The target is a bacterial beta-hydroxyacyl-ACP dehydratase.

Target sequence: MIDRWNLPSEVRRTAPNALEARVFVPENSVWFPGHFPGEPILPGIAVVHAVYEIIQRDAQSRDTSLHISHLKRIRFTSPVRPGDTLLISITSEVASTEVHYIFKATVGDNAVSSGLVAMAKM

Starting minibinder: MTREEVIRRVEEILQAGNKAGAADGLIYEVIFQAEAPSDVNVKLLEFVIMLRKEQLGVNESTVRFLIRMLQ

Folding the sequences together gives this model.
Amino acid sequence: MIDRWNLPSEVRRTAPNALEARVFVPENSVWFPGHFPGEPILPGIAVVHAVYEIIQRDAQSRDTSLHISHLKRIRFTSPVRPGDTLLISITSEVASTEVHYIFKATVGDNAVSSGLVAMAKM
Amino acid sequence: MTREEVIRRVEEILQAGNKAGAADGLIYEVIFQAEAPSDVNVKLLEFVIMLRKEQLGVNESTVRFLIRMLQ
């Protein structure tokens, strides 16, 4: 069940302010029913959800409690289909009392999504 | 879309035969088009997180809960 939600497999910190993870999209993903008949396409919220999980796993490993504050400039530029693996790269910067996580998601060399997830300490 | 418009659209899901499909379509429209306030988009993401954590699907009960979250 949990792997049907397209959760990241392993989160790596690649620099003090950078994270990376891979997300496999299985045929039986919970995201596919109803989207779209005859041609399953991962909805954009599923990508944002995966980004959120990457951020939370990293925060948990550093004993930091974060909650989502807002989302900005979320874009989706290519469809994601069953069998794809997302490579999600995230950079962070402190902005006042928040941390802004800027993400880019790709499948192979193709850009799929980008945006900003703002998180605040609890 | 305003918060009130999103609420009306979610209420319409209660009448849909395929509630999961209707909810996915609405969430896609709201988030992809970036037309709604940030707090609405955050609540939609929180709804998805709750469904995952509680192992719940989209049905009449969870749609009614989403309406309450948005209010």
């Amino acid at each position: 069940m949990i792997d049907r939600w397209n959760l990241p497999s392993e989160v790596r910190r690649t620099a003090p302010n950078a994270l990376e993870a891979r997300v496999f999209v299985p045929e039986n993903s919970v995201w596919f029913p109803g989207h779209f008949p005859g041609e399953p396409i991962l909805p954009g919220i599923a990508v944002v959800h995966a980004v959120y999980e990457i951020i939370q796993r990293d925060a948990q490993s550093r004993d930091t409690s974060l909650h989502i504050s807002h989302l900005k400039r979320i874009r989706f530029t290519s469809p994601v289909r069953p069998g794809d693996t997302l490579l999600i790269s995230i950079t962070s910067e402190v902005a006042s009392t928040e941390v802004h996580y800027i993400f880019k998601a790709t499948v192979g060399d193709n850009a799929v999504s980008s945006g900003l997830v703002a998180m605040a300490k609890m | 879309m305003t918060r009130e418009e999103v609420i009306r659209r979610v209420e319409e899901i209660l009448q849909a035969g395929n509630k999961a499909g209707a909810a996915d379509g609405l969430i896609y429209e709201v988030i992809f088009q970036a037309e709604a306030p940030s707090d609405v988009n955050v609540k939609l993401l929180e709804f998805v997180i709750m469904l995952r954590k509680e192992q719940l699907g989209v049905n009449e009960s969870t749609v009614r809960f989403l309406i309450r979250m948005l209010q």

Every structure and every effect reported here was computed by a predictive model rather than measured.

The first design was V42Y+R52V+L56I, and the predicted call was worse than the start, which remained the current lead. In the starting binder, R52 on helix 3 lay against target W5 and L7, hydrogen-bonded to H49 and formed a salt bridge with E53. Binder V42 touched target I68 and H70, while L56 grazed target W5. Valine cannot make arginine's polar bonds, but the variant could not be placed reliably, and no single substitution can be blamed.

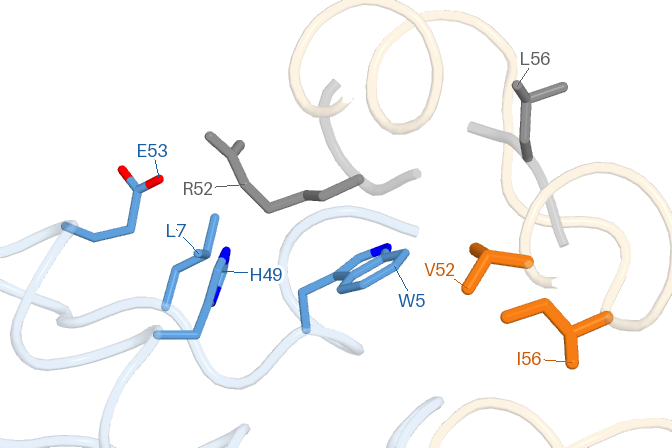
R52V and L56I overlaid on the earlier pose near target W5, L7, H49 and E53, with old side chains gray, new ones orange and target residues blue. The close-ups each come from a single predicted structure, whose polar contacts are dashed; the discussion ignores those that don't recur across predictions.

Next came R52Y alone, modelled as a looser binder than the current lead. Its pose was uncertain. A rigid, neutral ring may be a poor replacement for a flexible arginine that reached both target H49 and E53.

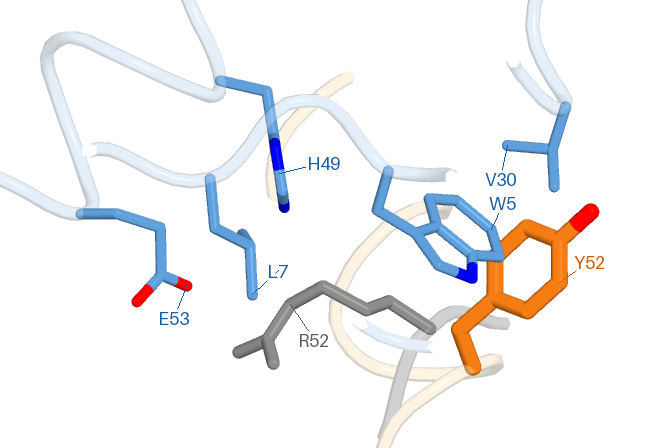
R52Y overlaid on the earlier pose, beside target W5, L7, H49 and E53.

Swapping in A23L+F32Q+R52E gave a stronger predicted binder, which became the current lead. On helix 2, F32 had rested against target G44 and F76. Q32 kept the F76 contact, hydrogen-bonded to that residue's backbone and used its own backbone to bond with target R75. E52 still touched target H49 but traded the salt bridge for a like charge near E53, and binder position 23 made no lasting contact either way. The new hydrogen bonds are a plausible source of the gain, though F32Q was never tested alone.

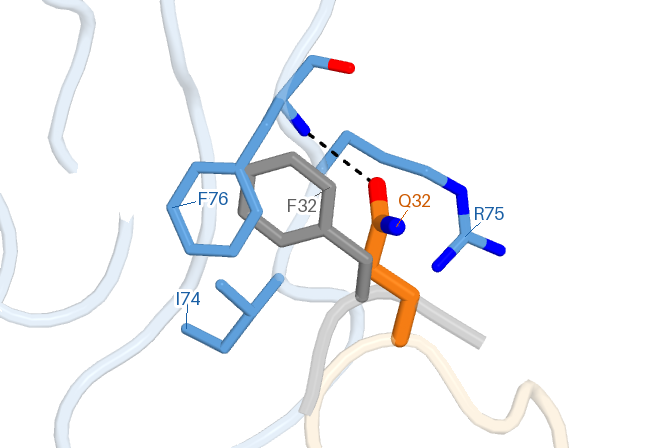
F32Q beside target I74, R75 and F76, with the old binder overlaid on the new pose.

A34E was expected to strengthen the complex greatly, and it was carried forward. The alanine, in a binder loop, had no consistent partner, and the glutamate only brushed target R73. So little contact does not explain so large a gain, although an acid could be attracted to the target's positively charged R73 and R75.

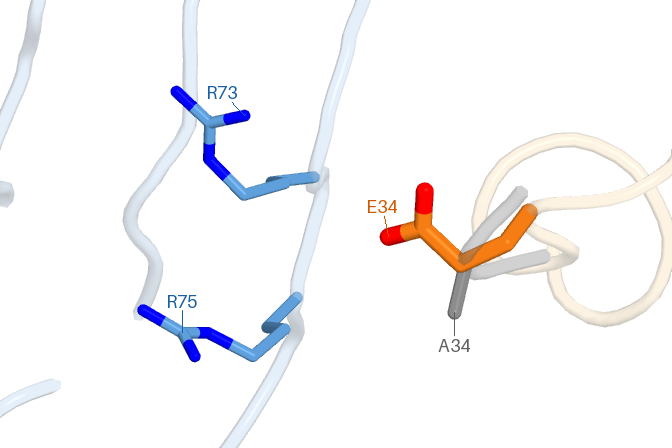
A34E beside target R73 and R75.

With L45F+I49K, predicted affinity fell sharply. On helix 3, L45 had nestled among target I45, V48, H49, I68 and L71; phenylalanine reached Y52 but let go of L71. Binder I49 had leaned on target H49 and Y52, whereas lysine kept only Y52, adding a hydrogen bond to it. Binder V42 also lost target I68. Either extra bulk or a new charge could have upset this largely nonpolar patch.

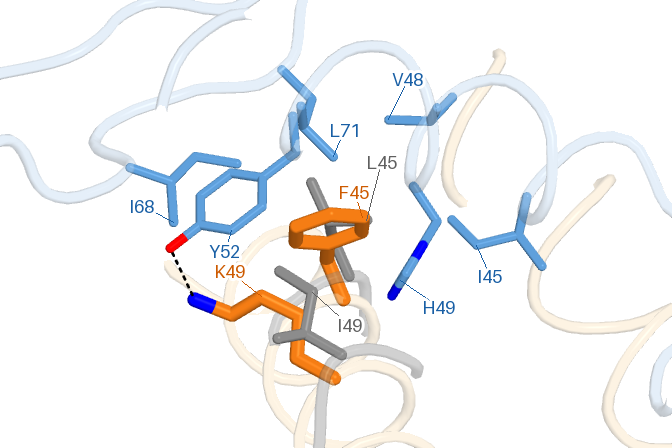
L45F and I49K among target I45, V48, H49, Y52, I68 and L71.

For Q55G, the computed call was no real difference, and the current lead stayed. This loop glutamine had no stable hold on the target, and glycine merely grazed target R4. Binder N18 lost its packing against target G34 at no apparent cost. The side chain at position 55 seemed to contribute little.

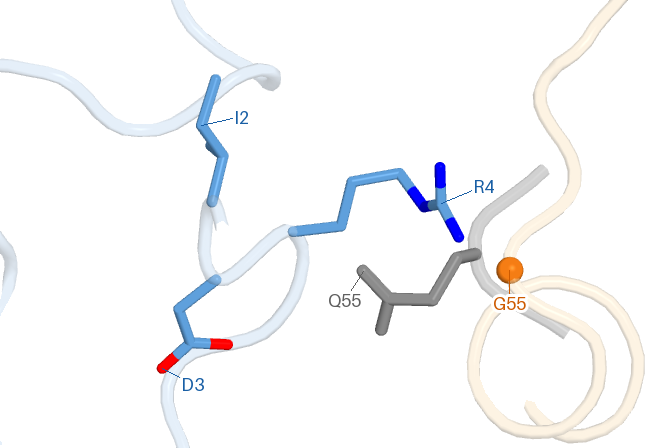
Q55G near target I2, D3 and R4.

The next design, L45D, was predicted to bind far more loosely than the current lead. No dependable pose emerged. Leucine had been surrounded by target I45, V48, H49, I68 and L71, and burying a short, charged aspartate there would probably cost its bonds to water while giving little back.

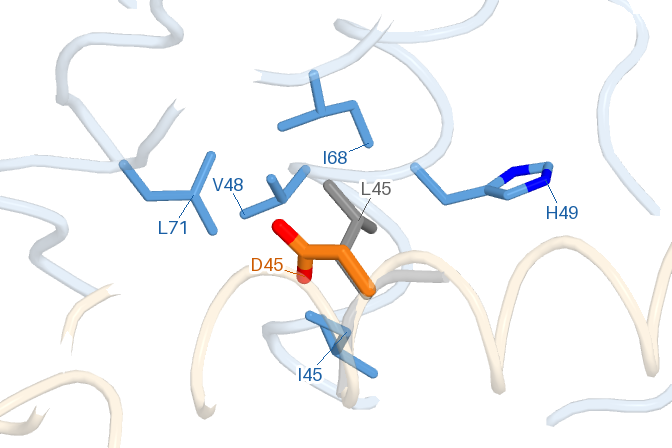
L45D overlaid on the earlier pose, among target I45, V48, H49, I68 and L71.

Introducing I49S left a much weaker binder in the prediction. Serine hydrogen-bonded to target H49 but gave up isoleucine's packing against H49 and Y52, and binder L45 exchanged target I68 for Y52. As in the design containing I49K, a new hydrogen bond apparently could not make up for lost nonpolar contact.

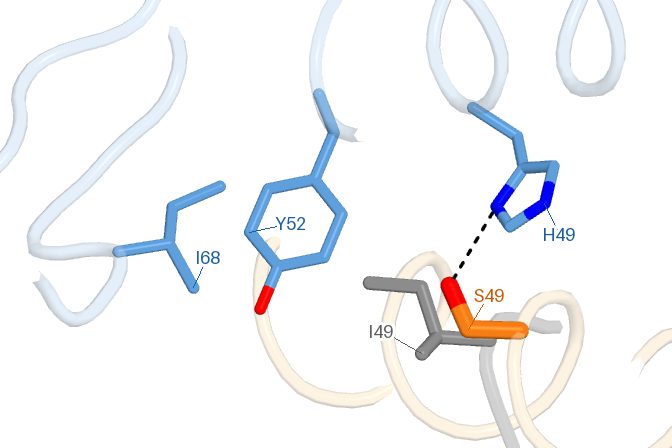
I49S beside target H49, Y52 and I68.

I31W was expected to weaken the complex severely. From helix 2, I31 had touched target L71, I74 and F76, and tryptophan kept these while also reaching I45 and V48. However, neighboring binder Q32 lost its contact with target R75 and its hydrogen bond to the F76 backbone. The large ring may have wedged that part of the helix out of position, so touching more of the target did not mean fitting it better.

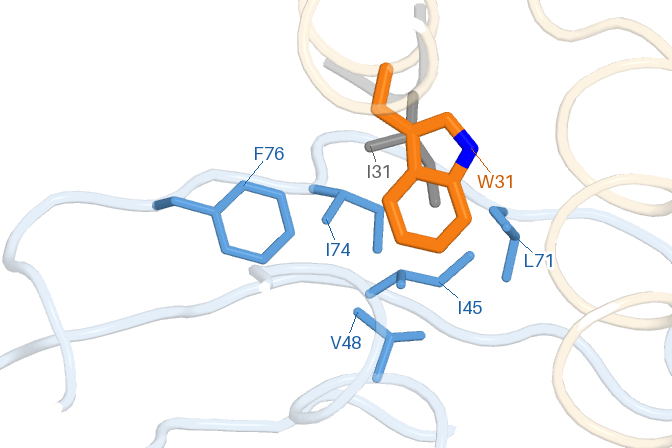
I31W among target I45, V48, L71, I74 and F76.

Where G21M+D24I+Q32M was made, all on helix 2, modelled affinity dropped steeply. M21 lost glycine's faint touch on target G34 and H35, and I24 kept aspartate's contact with target P43 but not H35. M32 still lay against target F76, without glutamine's hydrogen bond to its backbone or the contact with R75. Binder N18 also lost its bond to the backbone of target G34. These losses along the target's loops likely mattered, but their effects cannot be separated.

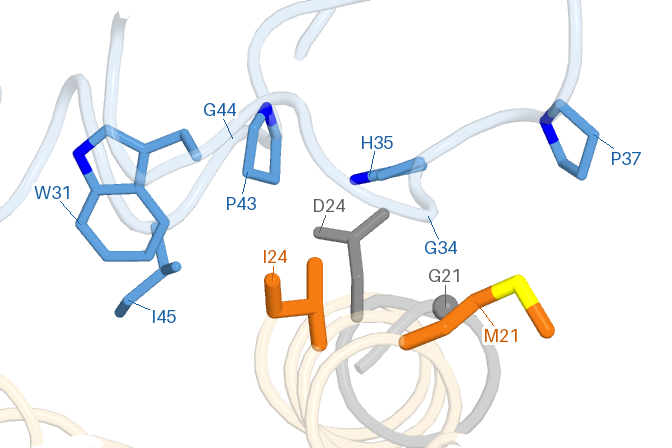
D24I and G21M near target G34, H35, P37 and P43.

On Y28D, the predicted call was better, making it the current lead. The helix 2 tyrosine had simply rested on target F76. Aspartate retained that contact, added target G44 and hydrogen-bonded to the backbone of G44 and I45. Backbone NH groups are good partners for a carboxylate, which probably explains the fit. Binder E34 also gained a bond to the backbone of target R73, although helix 3 shed some packing.

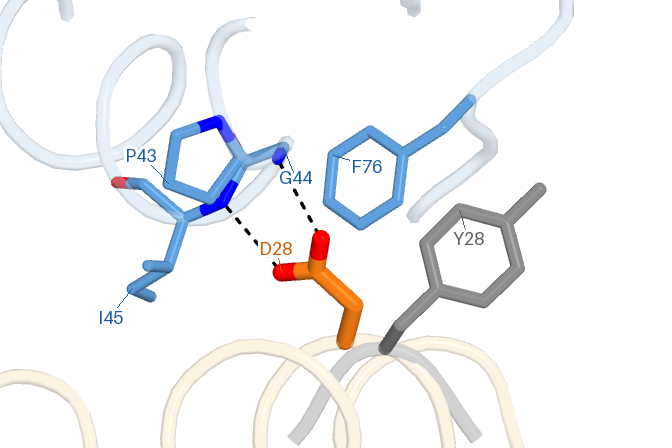
Y28D beside target P43, G44, I45 and F76.

The reversion E52R was modelled as about as tight a binder as the current lead, and was not kept. Glutamate had touched target W5, L7 and H49, close to the negative E53. Arginine lay against target W5, V30, W31 and H49 without recovering its original salt bridge, while binder L45 and L51 lost target H49 and W5, respectively. The sign of the charge here seemed to matter little.

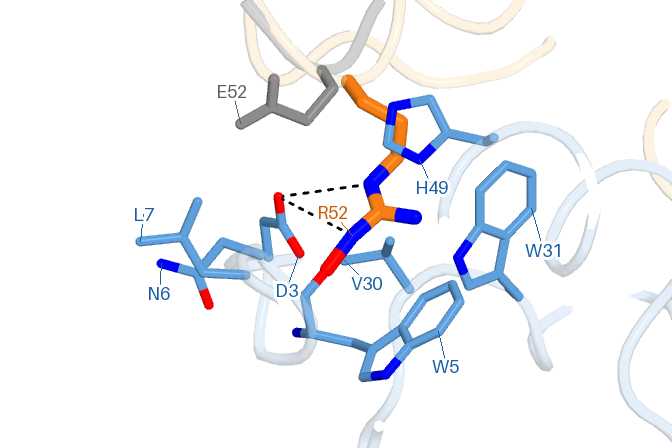
E52R among target W5, L7, V30, W31 and H49.

Swapping in D28Y+N41V+E52V produced a weaker predicted binder. On helix 3, V41 settled against target L71, which asparagine had only skimmed, and V52 touched target W5, W31 and H49. Meanwhile, Y28 gave up the backbone bonds to target G44 and I45, and target R75 lost a hydrogen bond with binder Q32 and a salt bridge with binder E34. Undoing Y28D is the natural suspect, given its earlier effect alone, but the valines may have contributed.

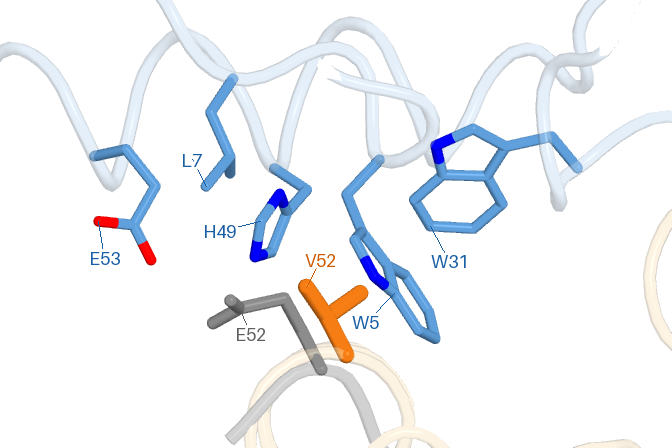
E52V among target W5, L7, W31, H49 and E53.

I31V was expected to leave the complex about as stable as before, and the current lead kept isoleucine. The shorter valine held on to target F76 but no longer reached L71 or I74. Binder Q32 picked up target I74, and binder I49 regained target H49, perhaps compensating. This position tolerated a small trim much better than the bulk of tryptophan.

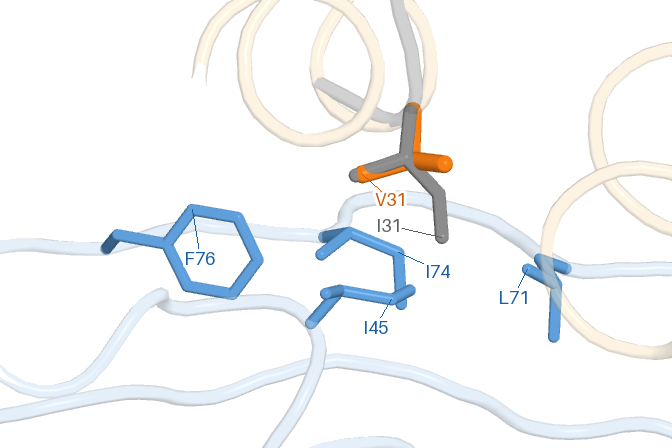
I31V beside target I45, L71, I74 and F76.

With I31V+L51F, computed affinity fell a long way. V31 again touched only target F76, and F51 scarcely met target W5, where leucine had sat snugly. The binder shifted, with N18 losing target G34 and D24 losing target H35. Because I31V alone was tolerated, the damage likely came from L51F, either by itself or in combination with the valine.

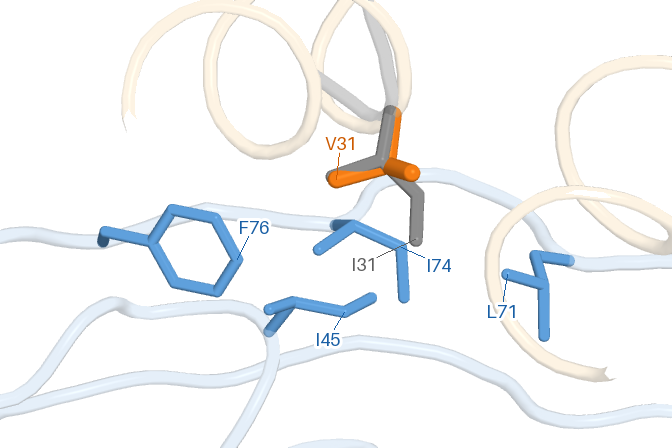
I31V in the paired design, beside target I45, L71, I74 and F76.

For E52W, the predicted call was far worse. Glutamate had fitted beside target W5, L7 and H49, but the tryptophan variant had no trustworthy placement to compare. Together with R52Y, this suggested that the site accommodates flexible, charged side chains more readily than large aromatic rings.

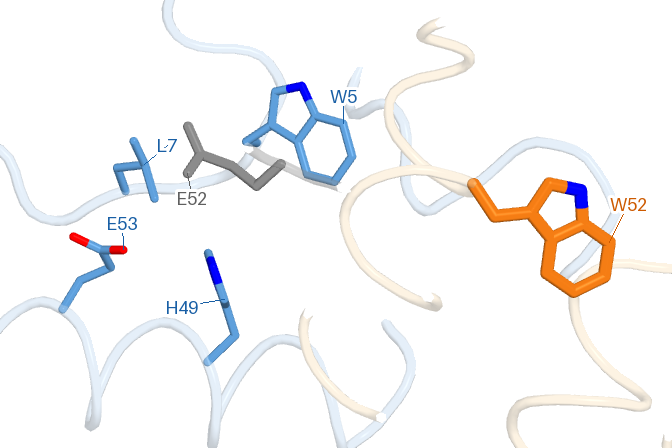
E52W overlaid on the earlier pose, near target W5, L7, H49 and E53.

Then came G25P+I49L+L56I, modelled as a far looser binder than the current lead. Beforehand, binder I49 had pressed against target Y52, while G25 and L56 lightly touched target H35 and W5, respectively. The new pose was too uncertain to read. Proline may have disrupted helix 2, since it lacks the backbone NH a helix relies on, but the other substitutions could share the blame.

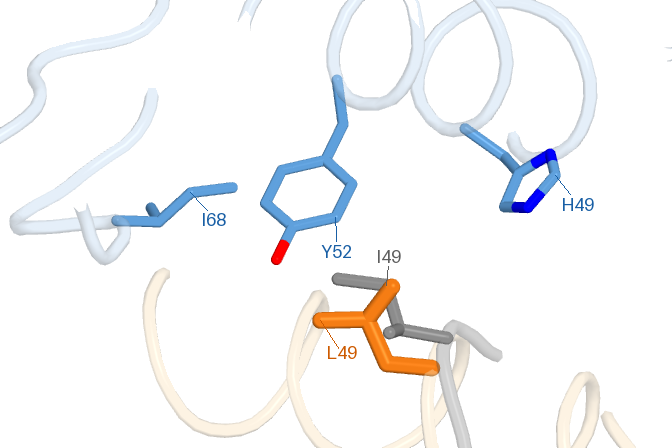
I49L overlaid on the earlier pose, beside target H49, Y52 and I68.

Putting V48L into the binder made its predicted binding much weaker. The helix 3 valine had fitted against target W31, I45 and H49, and leucine kept only W31 and I45. The losses spread: binder D24, L45 and L51 parted from target H35, V48 and W5, respectively. Leucine is just one carbon larger and branches farther out, so this spot appeared to be very selective about shape.

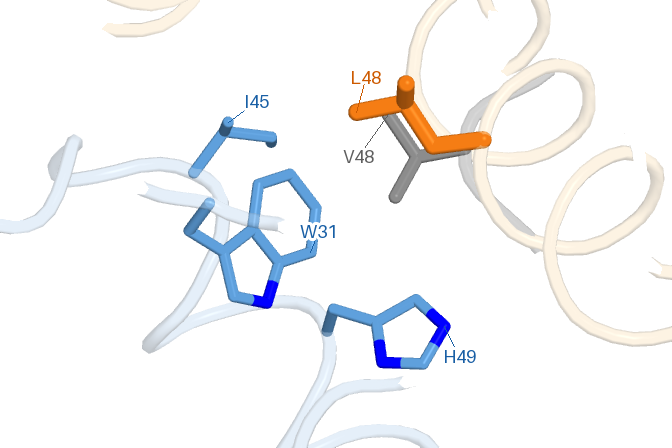
Binder V48L among target W31, I45 and H49.

N41K+E52R was expected to strengthen the complex, and it became the current lead. K41, like the asparagine before it, only grazed target L71. R52 exchanged glutamate's contacts with target W5 and L7 for V30 and W31, keeping H49. Elsewhere, binder L45 regained target I45 but lost H49, and binder E34 lost its salt bridge to target R75. Since E52R alone had made little difference, the gain pointed to N41K or to the pairing, though the contacts do not show why.

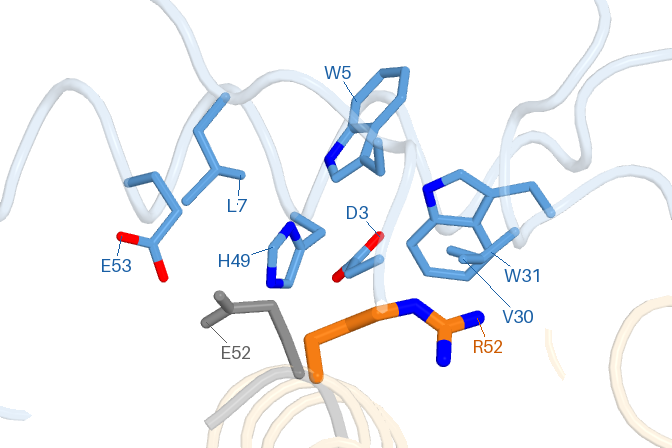
E52R among target W5, L7, V30, W31, H49 and E53.

That design was the best overall, with far better predicted binding than the start. It carried A23L+Y28D+F32Q+A34E+N41K, with position 52 back at its original arginine.

Final minibinder: MTREEVIRRVEEILQAGNKAGALDGLIDEVIQQEEAPSDVKVKLLEFVIMLRKEQLGVNESTVRFLIRMLQ

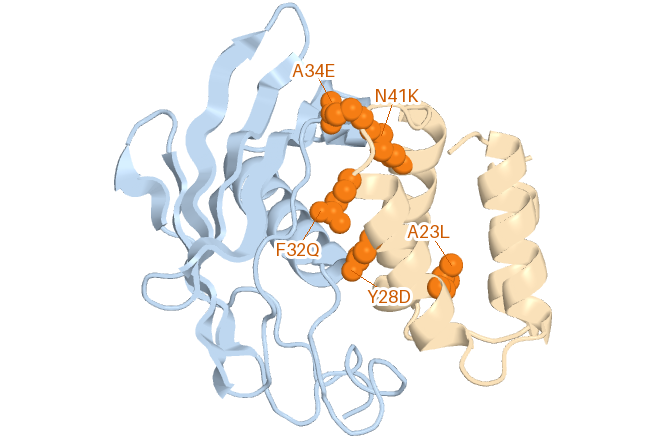
The whole final complex, with the target pale blue, the binder pale orange and side chains that differ from the start shown as orange spheres.

Against this target, the predictions favored a closely fitted aliphatic center. On binder helix 3, that meant leucine at 45 against target I45, V48, I68 and L71, valine at 48 against target W31, I45 and H49, and isoleucine at 49 against target H49 and Y52. On helix 2, position 31 took isoleucine or valine against target F76. Binder I27 and V42 added nonpolar contacts, though neither was varied alone.

Around that center, the predictions favored polar side chains that bond to the target's backbone: binder D28 to target G44 and I45, Q32 to target F76, and E34 to target R73, alongside the unchanged N18 to target G34. The acids at 28 and 34 had the clearest support, since each helped as a single substitution. Binder position 52 accepted arginine or glutamate, with arginine plus lysine at 41 faring best.

The predictions disfavored large aromatics at binder positions 31 and 52, aspartate at 45, serine at 49 and even the modest step up to leucine at 48. Phenylalanine at 45 or 51 and proline in helix 2 also deserve caution, although they appeared only alongside other substitutions.